Designing an antibody Fv against a fungal GNAT acetyltransferase

Our target is a GNAT family acetyltransferase from the Sordariomycetes, a class of fungi. The site we are looking at combines helical surface with a glycine-rich loop, part of a strand and a loop near the N-terminus.

Here is the target sequence: MTAISSHSNVPRLSFPRQSAPRFTARAARSLPTVAIVTTAAAFAEIAKNSSAMDPPFEVDGLTLSRANAEDVPAIKAIVTKAYTKYIDRIGKPPAPMTADYHVLITSHDVFVLKLPSTGDIVGSVVLKDDPGTNSVKINNLVVDTTVQGRGFGGFLMRYAEAFAKSRDRPALTLFTNAMMYENLTLYPKMGFMETERKSEDGYERVYFRKELS

And here is the starting Fv: VH: DVQLQESGPSLVKPSQTLSLTCSVTGDSIVDTLWSWIRKFPGNRLEYMGYVLDEDTKGYNPSLKSRISITRDTSKNQYYLDLNSVTTEDTATYYCANDLDFYWGQGTLVTVSA VL: DIVLTQSPATLSVTPGNSVSLSCRASQSIYNLLHWYQQKSHESPRLLIKYANELESGIPSRFRGRGRGTRFRLSINSVETEDFGMYFCQQALSGPSTFGGGTKLEIK

In silico complex, binder last:
């Protein structure tokens, strides 16, 4: 377990659905209804025509592409914005804030989600095929906190599911820090089941598994 | 300022389907958890179920064969359908957000002949 | 499956006195417990989230504590506006569950 256990071992799915800043009404209401037929269905259709779920894709007005070294500063900026609020809860920076993303790009499957109109990176997901658990591990999933509530977290999660299916893996796995209470409510409602809790690398971690249909 | 408002009939006959709408203003219903919760006479609260998206939903096992929760993102609304109601389904029905803790005002639904 | 047992069912108190309400879970829910107040003809109002975090706008006389299976809500110097129903909610399992409630009433 080379890069996973020491750096970015704690997937983050941040849905800060508090009273939104200025952007929520405009973005949500301008999008076409056809997107209801759904990010999952769009990825299923792409998988029919390809033996691999390798981007770039354009789905629902978003571009998904494999991360490169030039993307690292933007990924780190999003991670910092999303995880800073947990420093006081945990008593130290969460593991994703100290991870080496240049290493992750080569040791994992790292993807970025972009707005095609601006090229801005609005989210990222770090995946690792894990034969030992017969799953794909979500090492980290993060959305820029300034643009949440626009479906980006769900988009990345559905991609992770499609990615796992394309590798003939029946499950997604992840762990999160026990102090990220929001995730401990969210993941079971997304169909993840808690499998283990343990202390490792100076963090208290909660492990989850979701069987894919 | 996020607001949730329940709407639908206040009276439903036994064996019919109870159908309610939650209208959300001030924020998008996308990427978060939306639920239906009901309060019976006698002040017992029951979590009925939730929707995250079209493929991610969960229902209270006591209601699983009778309940459906759906959403329409173009209208920023989500819905409750409860089939085959009886007088025991008489309750105040609330829509709510599980992660940000917003609640609607509630709507009383009476099931009677 | 997670049962929350609130006690007492009714608590009578003179304004100015302090009270403590109990919520017990049938299995560990860690700190994933929320406290709500509900007055007649109103929706539930979040008081405390994650066992001990005071919600913005809630008076500091409310305090939550506990972890695992045993939780308490304290109200220091009860005011007349505090009378009503109090519910705990567990947020660990998929569909949540609520406690049966404690009615706080004037003595």
């Amino acid at each position: 377990m080379t890069a996973i256990s020491s750096h970015s071992n704690v997937p983050r799915l941040s849905f800060p659905r508090q009273s939104a800043p200025r952007f929520t009404a405009r973005a949500a209401r301008s999008l076409p209804t056809v997107a209801i037929v759904t990010t999952a269905a769009a990825f299923a259709e792409i998988a029919k025509n390809s033996s691999a779920m390798d981007p770039p894709f354009e789905v629902d007005g978003l571009t998904l592409s494999r991360a490169n070294a030039e993307d690292v500063p933007a990924i780190k900026a999003i991670v910092t914005k999303a995880y800073t609020k947990y420093i006081d809860r945990i008593g130290k920076p969460p593991a994703p804030m100290t991870a080496d993303y240049h290493v992750l790009i080569t040791s994992h499957d790292v993807f970025v989600l972009k707005l095609p109109s601006t090229g801005d990176i609005v989210g990222s997901v770090v995946l690792k095929d894990d034969p030992g658990t017969n799953s794909v591990k979500i090492n980290n999933l993060v959305v820029d906190t300034t643009v949440q509530g626009r479906g980006f977290g769900g988009f990345l999660m559905r991609y992770a599911e499609a990615f796992a299916k394309s590798r003939d893996r029946p499950a997604l796995t992840l762990f999160t820090n026990a102090m990220m209470y929001e995730n401990l409510t969210l993941y079971p409602k997304m169909g993840f089941m808690e499998t283990e809790r343990k202390s490792e690398d100076g963090y208290e971690r909660v492990y989850f598994r979701k069987e894919l249909s | 300022d996020v607001q949730l408002q329940e709407s639908g009939p206040s009276l439903v006959k036994p064996s019919q389907t109870l159908s309610l709408t939650c209208s959300v203003t001030g924020d998008s219903i996308v990427d978060t958890l939306w639920s239906w919760i009901r309060k019976f006479p006698g002040n017992r609260l029951e979590y009925m179920g939730y929707v995250l998206d079209e493929d991610t939903k969960g229902y209270n096992p006591s209601l699983k064969s009778r309940i459906s929760i759906t959403r329409d993102t173009s209208k920023n609304q989500y819905y409750l359908d409860l089939n085959s109601v009886t007088t025991e389904d008489t309750a105040t029905y609330y829509c709510a957000n599980d992660l940000d803790f917003y609640w609607g005002q509630g709507t009383l639904v009476t099931v009677s002949a | 499956d997670i049962v929350l047992t609130q006690s007492p069912a009714t608590l009578s108190v003179t304004p100015g006195n302090s009270v403590s309400l109990s919520c017990r879970a049938s299995q560990s829910i860690y700190n994933l417990l929320h406290w709500y107040q509900q007055k007649s003809h109103e929706s539930p109002r979040l008081l405390i989230k994650y066992a001990n975090e005071l919600e913005s706008g809630i008076p500091s006389r409310f305090r939550g504590r506990g972890r695992g299976t045993r939780f308490r809500l304290s109200i220091n110097s009860v005011e007349t506006e505090d009378f009503g129903m109090y519910f705990c909610q567990q947020a660990l399992s998929g569909p949540s569950t609520f406690g049966g409630g404690t009615k706080l009433e004037i003595k």

Every structure and every effect you will meet is a model's prediction, and none has been checked at the bench. Numbering runs sequentially along each chain, without a standard antibody scheme. Antibody residues always carry VH or VL, and residues with neither label belong to the target.

At the start, VH Asp31 hydrogen-bonds to the target's backbone around Gly151, and VH Asp53 pairs with Arg158. VH Leu33, VH Tyr47, VH Tyr50 and VH Asp98 gather around Lys189. The light chain covers Tyr181 and Leu184 and reaches over to Glu194 and Arg197. This design is the current lead as we begin, and in each round a script mutates the current lead and the variant is compared with it.

1. We begin with VH D100G and VL Y50P. The variant ranks far worse, and the starting design stays. VL Tyr50, in CDR-L2, rests against Tyr181 in the lead, while VH Asp100, in CDR-H3, has no lasting contact with the target. With both replaced, the model cannot place the antibody reliably. Proline removes an aromatic surface and constrains the backbone, and glycine may loosen CDR-H3, so either could be responsible.

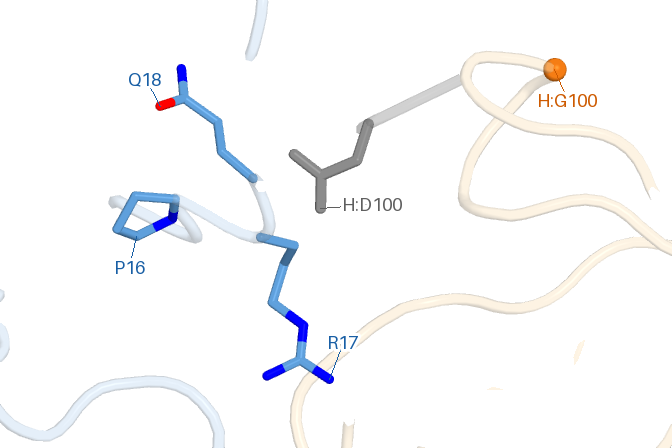
VH D100G is overlaid on the earlier pose near Pro16, Arg17 and Gln18, with the old side chain in gray, the new one in orange and target residues in blue. Throughout, dashed lines are the polar contacts of just the one model drawn; the text follows the consensus of the predictions, so the two can differ.

2. Next comes VH V30I, in CDR-H1. Computed binding goes up, and this becomes the current lead. The valine only grazes the loop from Gly149 to Gly151, whereas the isoleucine packs against Gly149 and Arg150. The pose shifts, also bringing VH Asp100 against Pro16. Isoleucine keeps valine's branched shape and adds a carbon, which seems to be enough to close the gap to this loop.

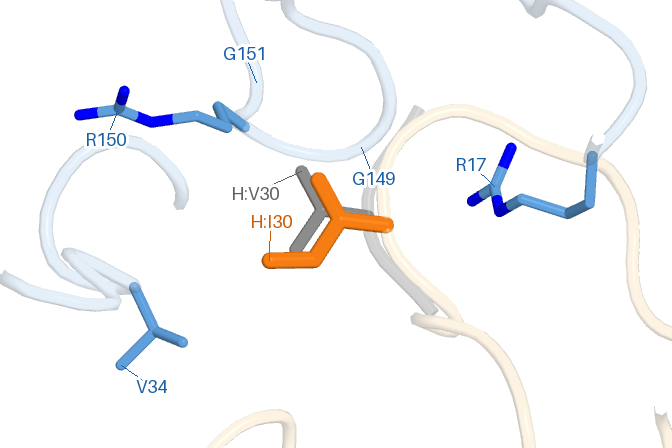
VH V30I is shown with Arg17, Val34, Gly149, Arg150 and Gly151.

3. Staying in CDR-H1, we take VH D27L with VH D31T. The pair is predicted to be strongly deleterious and is dropped. In the lead, VH Asp27 forms a salt bridge with Arg17. VH Asp31 hydrogen-bonds to the backbones of Gly151 and Phe152, and through its own backbone to Ser14. The variant has no trustworthy pose. Leucine cannot pair with arginine, and threonine is a poor substitute for a carboxylate accepting hydrogen bonds from backbone amides. Both losses are plausible causes, and we cannot separate them.

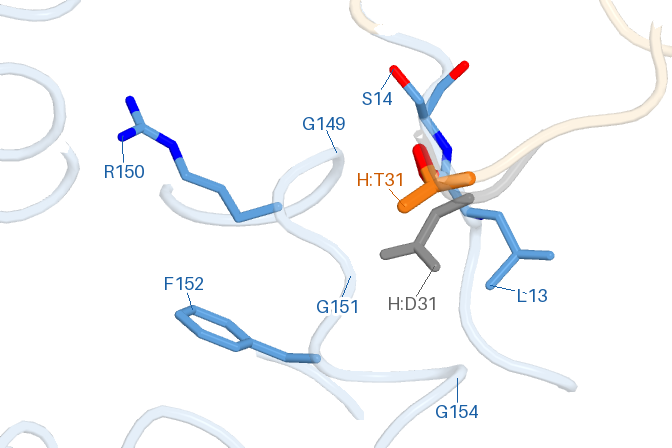
VH D31T appears beside Leu13, Ser14 and the loop around Gly151.

4. Over in CDR-L3, the mutation is VL S93Q. It ranks far worse, so we keep the serine. That serine merely brushes Pro188, and the glutamine finds no steady partner. Packing is lost elsewhere: VL Ala91 on Thr185, VL Tyr30 on Glu194 and VH Asp100 on Pro16. The longer side chain may disturb the loop, but its own contacts do not explain so large a drop.

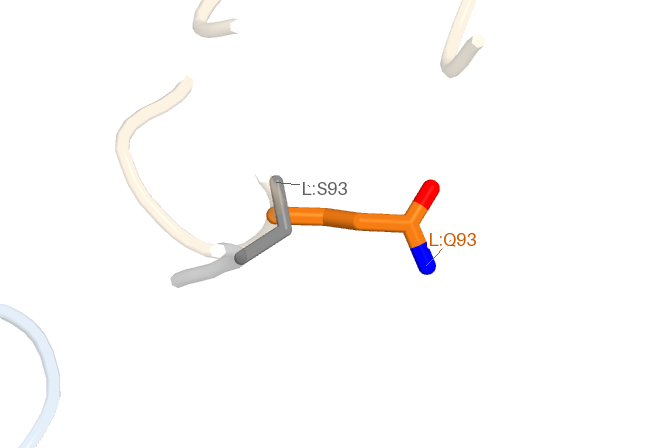
VL S93Q is shown with no target residue near enough to draw.

5. Now we combine VH L33V and VH D55E. Together they are predicted to be beneficial, and both go forward. In CDR-H1, VH Leu33 lies against Leu186 and Lys189, and the smaller valine keeps only Lys189. In CDR-H2, the glutamate preserves the aspartate's salt bridge to Arg158, though not its packing. As the pose shifts, VH Asp98 packs against Lys189, VL Tyr50 reaches Glu182, and VL Glu53 hydrogen-bonds to Tyr181. Some contacts go, including VH Leu99 on Thr185. The gain may come from this reseating, and neither mutation can claim it alone.

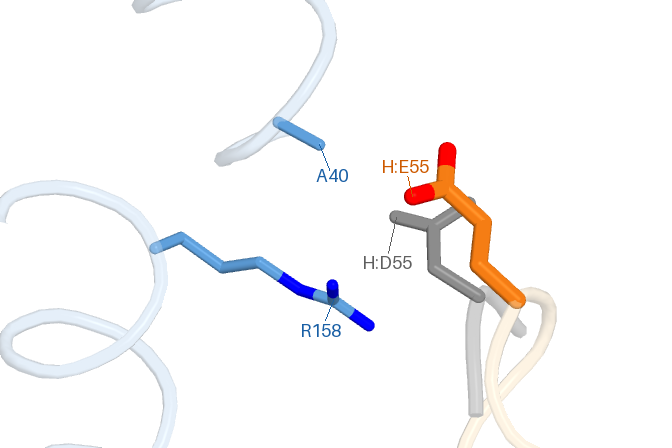
VH D55E is drawn with Ala40 and Arg158.

6. We turn to VL N31D and VL Y50N. Computed binding goes down, and the current lead stands. Both original residues pack on Tyr181. The aspartate in CDR-L1 hardly reaches it, and the asparagine in CDR-L2 keeps Tyr181 but gives up Glu182. In the shifted pose VH Leu99 regains Thr185, but the hydrogen bonds from VL Glu53 to Tyr181 and VL Ala91 to Thr185 disappear. Perhaps this patch needs broader cover, or dislikes added negative charge near Glu182.

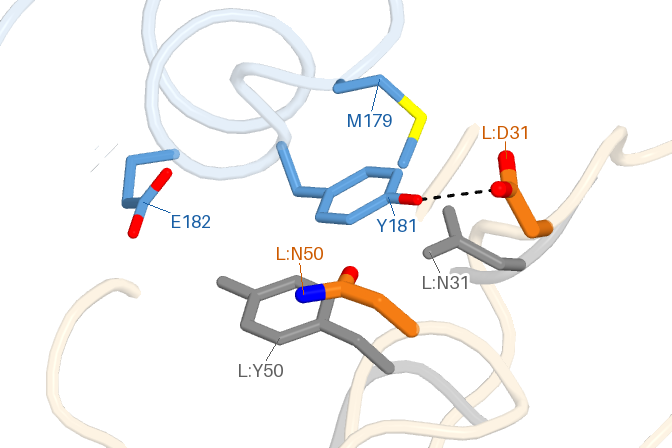
VL Y50N and VL N31D are shown around Met179, Tyr181 and Glu182.

7. This round brings VH Y50L, VH E55Q and VH D98N. The variant ranks far below the current lead and is set aside. In the lead, VH Tyr50 packs on Lys189 and hydrogen-bonds to its backbone, VH Asp98 pairs with its charge, and VH Glu55 pairs with Arg158. The variant adopts a different pose altogether, with the leucine on Ile87, the glutamine skimming Lys76 and Thr80, and the asparagine skimming Asp88. Amides resemble the acids in shape but lack their charge, and leucine has no hydroxyl, so the combination probably removes too much of what holds the original site.

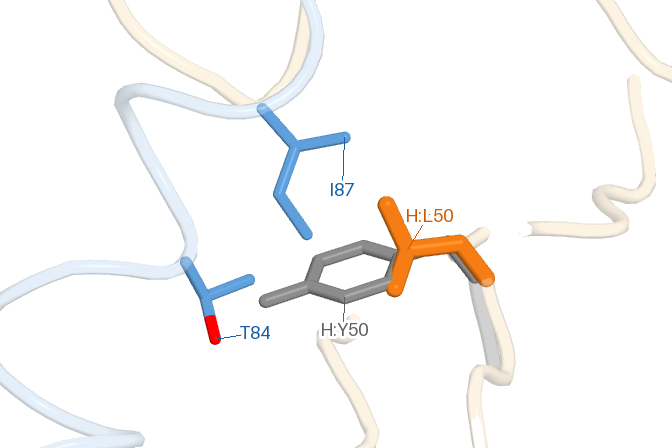
VH Y50L is shown near Thr84 and Ile87, with the old binder overlaid on the new pose.

8. Back in CDR-L1, we try VL L32Y. It is predicted to be deleterious, and the leucine stays. The leucine spans Tyr181 and Leu184, while the tyrosine keeps Leu184, lets go of Tyr181 and hydrogen-bonds to Glu194. The pose moves, adding heavy-chain packing on Ala35, Thr185 and Leu186. However, VL Asn31 also leaves Tyr181, VH Thr56 leaves Met190, and VH Asp31 loses its bond to Phe152. The new hydrogen bond apparently does not repay what the larger ring displaces.

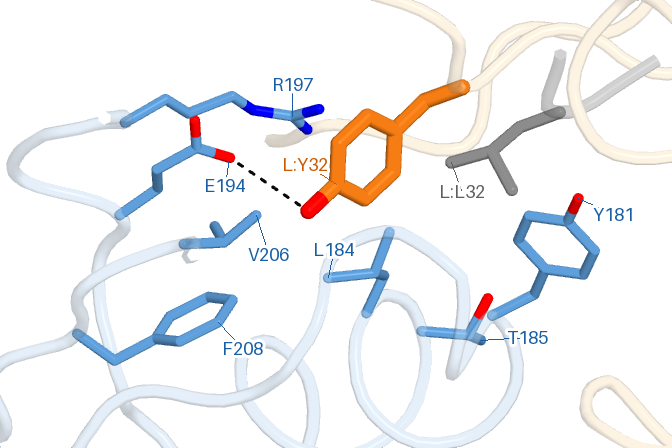
VL L32Y is drawn among Tyr181, Leu184, Thr185, Glu194 and Arg197.

9. In the same loop, we make VL Y30G. The change is predicted to be neutral, and the lead keeps its tyrosine. That tyrosine packs against Arg197 and hydrogen-bonds to it, whereas glycine makes no lasting contact and the pose shifts. So a convincing-looking interaction may contribute little overall, perhaps because the arginine is about as well satisfied by water.

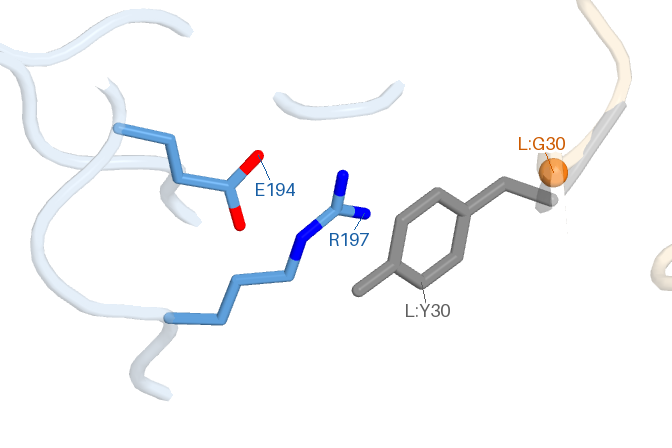
VL Y30G is shown beside Glu194 and Arg197.

10. In CDR-H3, we pair VH D98N with VH Y102N. Computed binding falls sharply, and neither is kept. VH Asp98 packs on Lys189 and forms a salt bridge with it, while VH Tyr102 has no steady target contact. The variant cannot be placed with confidence. As in round 7, neutralizing this aspartate accompanies a large loss, which points to the salt bridge. But it changes in company both times, and the tyrosine could be supporting the loop.

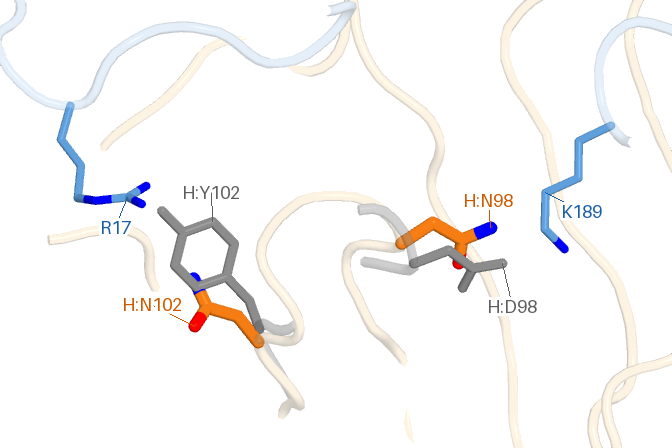
VH D98N and VH Y102N are overlaid on the earlier pose, with Arg17 and Lys189.

11. Next is VH D53G, in CDR-H2. This variant ranks better and takes over as the current lead. The aspartate's salt bridge with Arg158 is gone, and the glycine makes no steady contact in its place. The pose shifts so that VH Ile30 gains packing on Arg150 and Gly151, and VH Asp31 trades backbone hydrogen bonds at Phe152 and Gly154 for bonding at Gly149. VH Thr56 also loses its hydrogen bond to Arg158. One reading is that releasing the arginine lets CDR-H1 settle more comfortably on the glycine-rich loop.

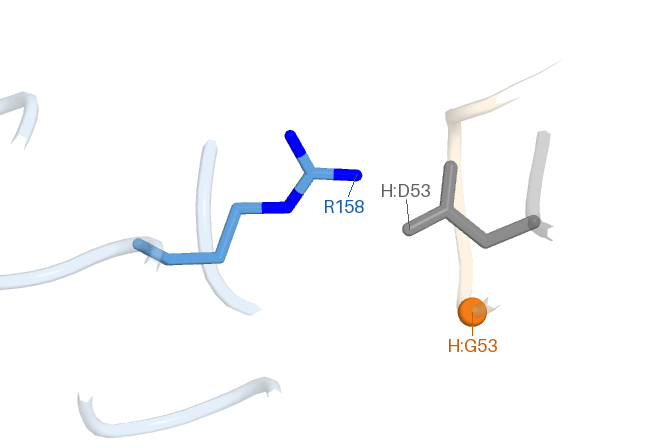
VH D53G is shown with Arg158.

12. We now introduce VH E55Y and VL E53Y. Computed binding goes down, so both glutamates remain. In the current lead, VH Glu55 hydrogen-bonds to Thr38 and lies against Arg158, and its replacement packs on Ala40 and Arg158. VL Glu53 both packs on Tyr181 and hydrogen-bonds to it, and its replacement only packs. The pose shifts as well. Each position trades a hydrogen bond for aromatic bulk, which seems a poor exchange for at least one of them.

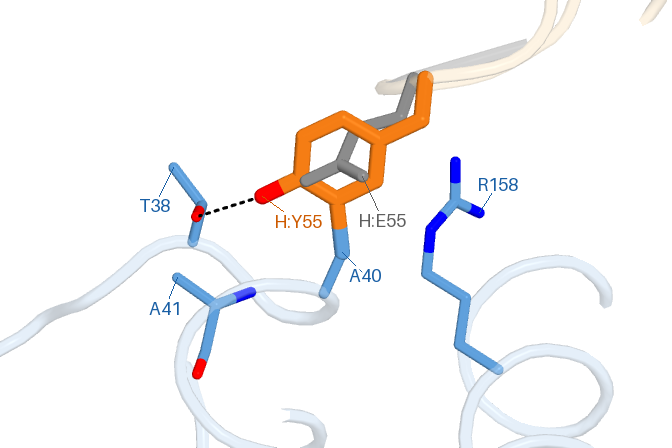
VH E55Y is drawn with Thr38, Ala40, Ala41 and Arg158.

13. In CDR-L3, we combine VL L92Y, VL G94A and VL S96E. The set is predicted to be beneficial and becomes the current lead. VL Leu92 only grazes Leu184 and Pro188, while the tyrosine reaches Glu194 with a hydrogen bond. VL Ser96 has no steady partner, while the glutamate forms a salt bridge with Lys189. VL position 94 makes no lasting contact either way. The new polar interactions are the likely source of the gain, though their shares are unknown. Unlike in round 8, Glu194 is reached without giving up a well-packed residue.

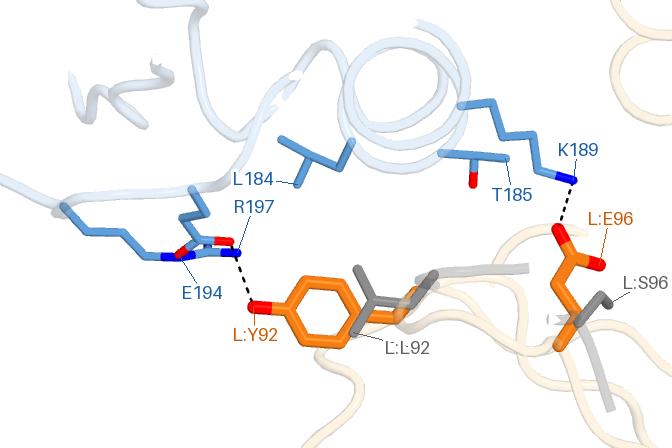
VL L92Y and VL S96E are shown with Leu184, Thr185, Lys189, Glu194 and Arg197.

14. Returning to CDR-H1, we make VH V33R. It ranks far worse, and the valine stays. The valine packs against Lys189, and with arginine there the model finds no reliable pose. Leucine and valine are both accommodated at this position, so the likely trouble is a long, positively charged side chain crowding a lysine of the same charge.

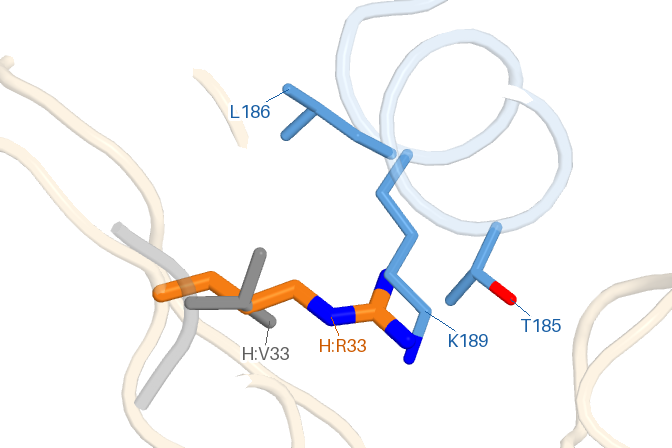
VH V33R is overlaid on the earlier pose, with Thr185, Leu186 and Lys189.

The best design overall is the one from round 13. It carries V30I, L33V, D53G and D55E in VH, and L92Y, G94A and S96E in VL. It ranks far better than the start, and its predicted interface is confident.

Here is its sequence: VH: DVQLQESGPSLVKPSQTLSLTCSVTGDSIIDTVWSWIRKFPGNRLEYMGYVLGEETKGYNPSLKSRISITRDTSKNQYYLDLNSVTTEDTATYYCANDLDFYWGQGTLVTVSA VL: DIVLTQSPATLSVTPGNSVSLSCRASQSIYNLLHWYQQKSHESPRLLIKYANELESGIPSRFRGRGRGTRFRLSINSVETEDFGMYFCQQAYSAPETFGGGTKLEIK

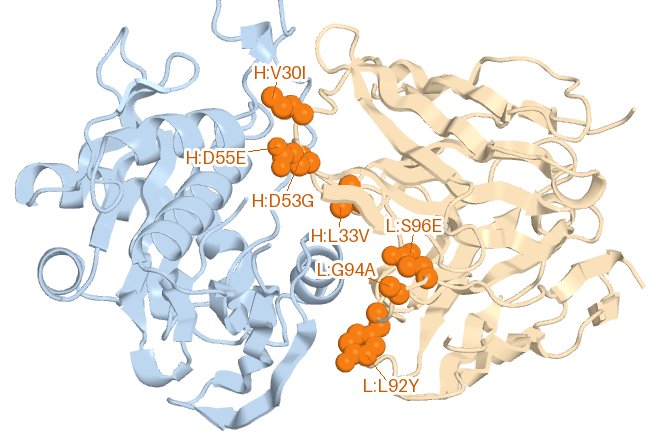
The whole final complex is shown with the target in pale blue, the binder in pale orange and the side chains that differ from the start as orange spheres.

So what does this target want from a binder? Above all, the predictions favor a close fit around Lys189: acids at VH 98 and VL 96 for its charge, tyrosines at VH 47 and VH 50 for hydrogen bonds, and a modest hydrophobic residue at VH 33. On the glycine-rich loop, they favor isoleucine at VH 30 and an aspartate at VH 31 that bonds to backbone. Tyr181 is best covered by VL Asn31, VL Leu32, VL Tyr50 and VL Glu53, with VL Tyr92 reaching Glu194. Several of these preferences rest on grouped mutations or on contacts alone.

The predictions argue against positive charge beside Lys189, against stripping acids from CDR-H1 or CDR-H3, and against extra bulk at VL 32 or VL 93. They also caution against preserving every contact. The bond from VL Tyr30 to Arg197 appears dispensable, and computed binding improves when VH 53 gives up its salt bridge to Arg158 and becomes glycine.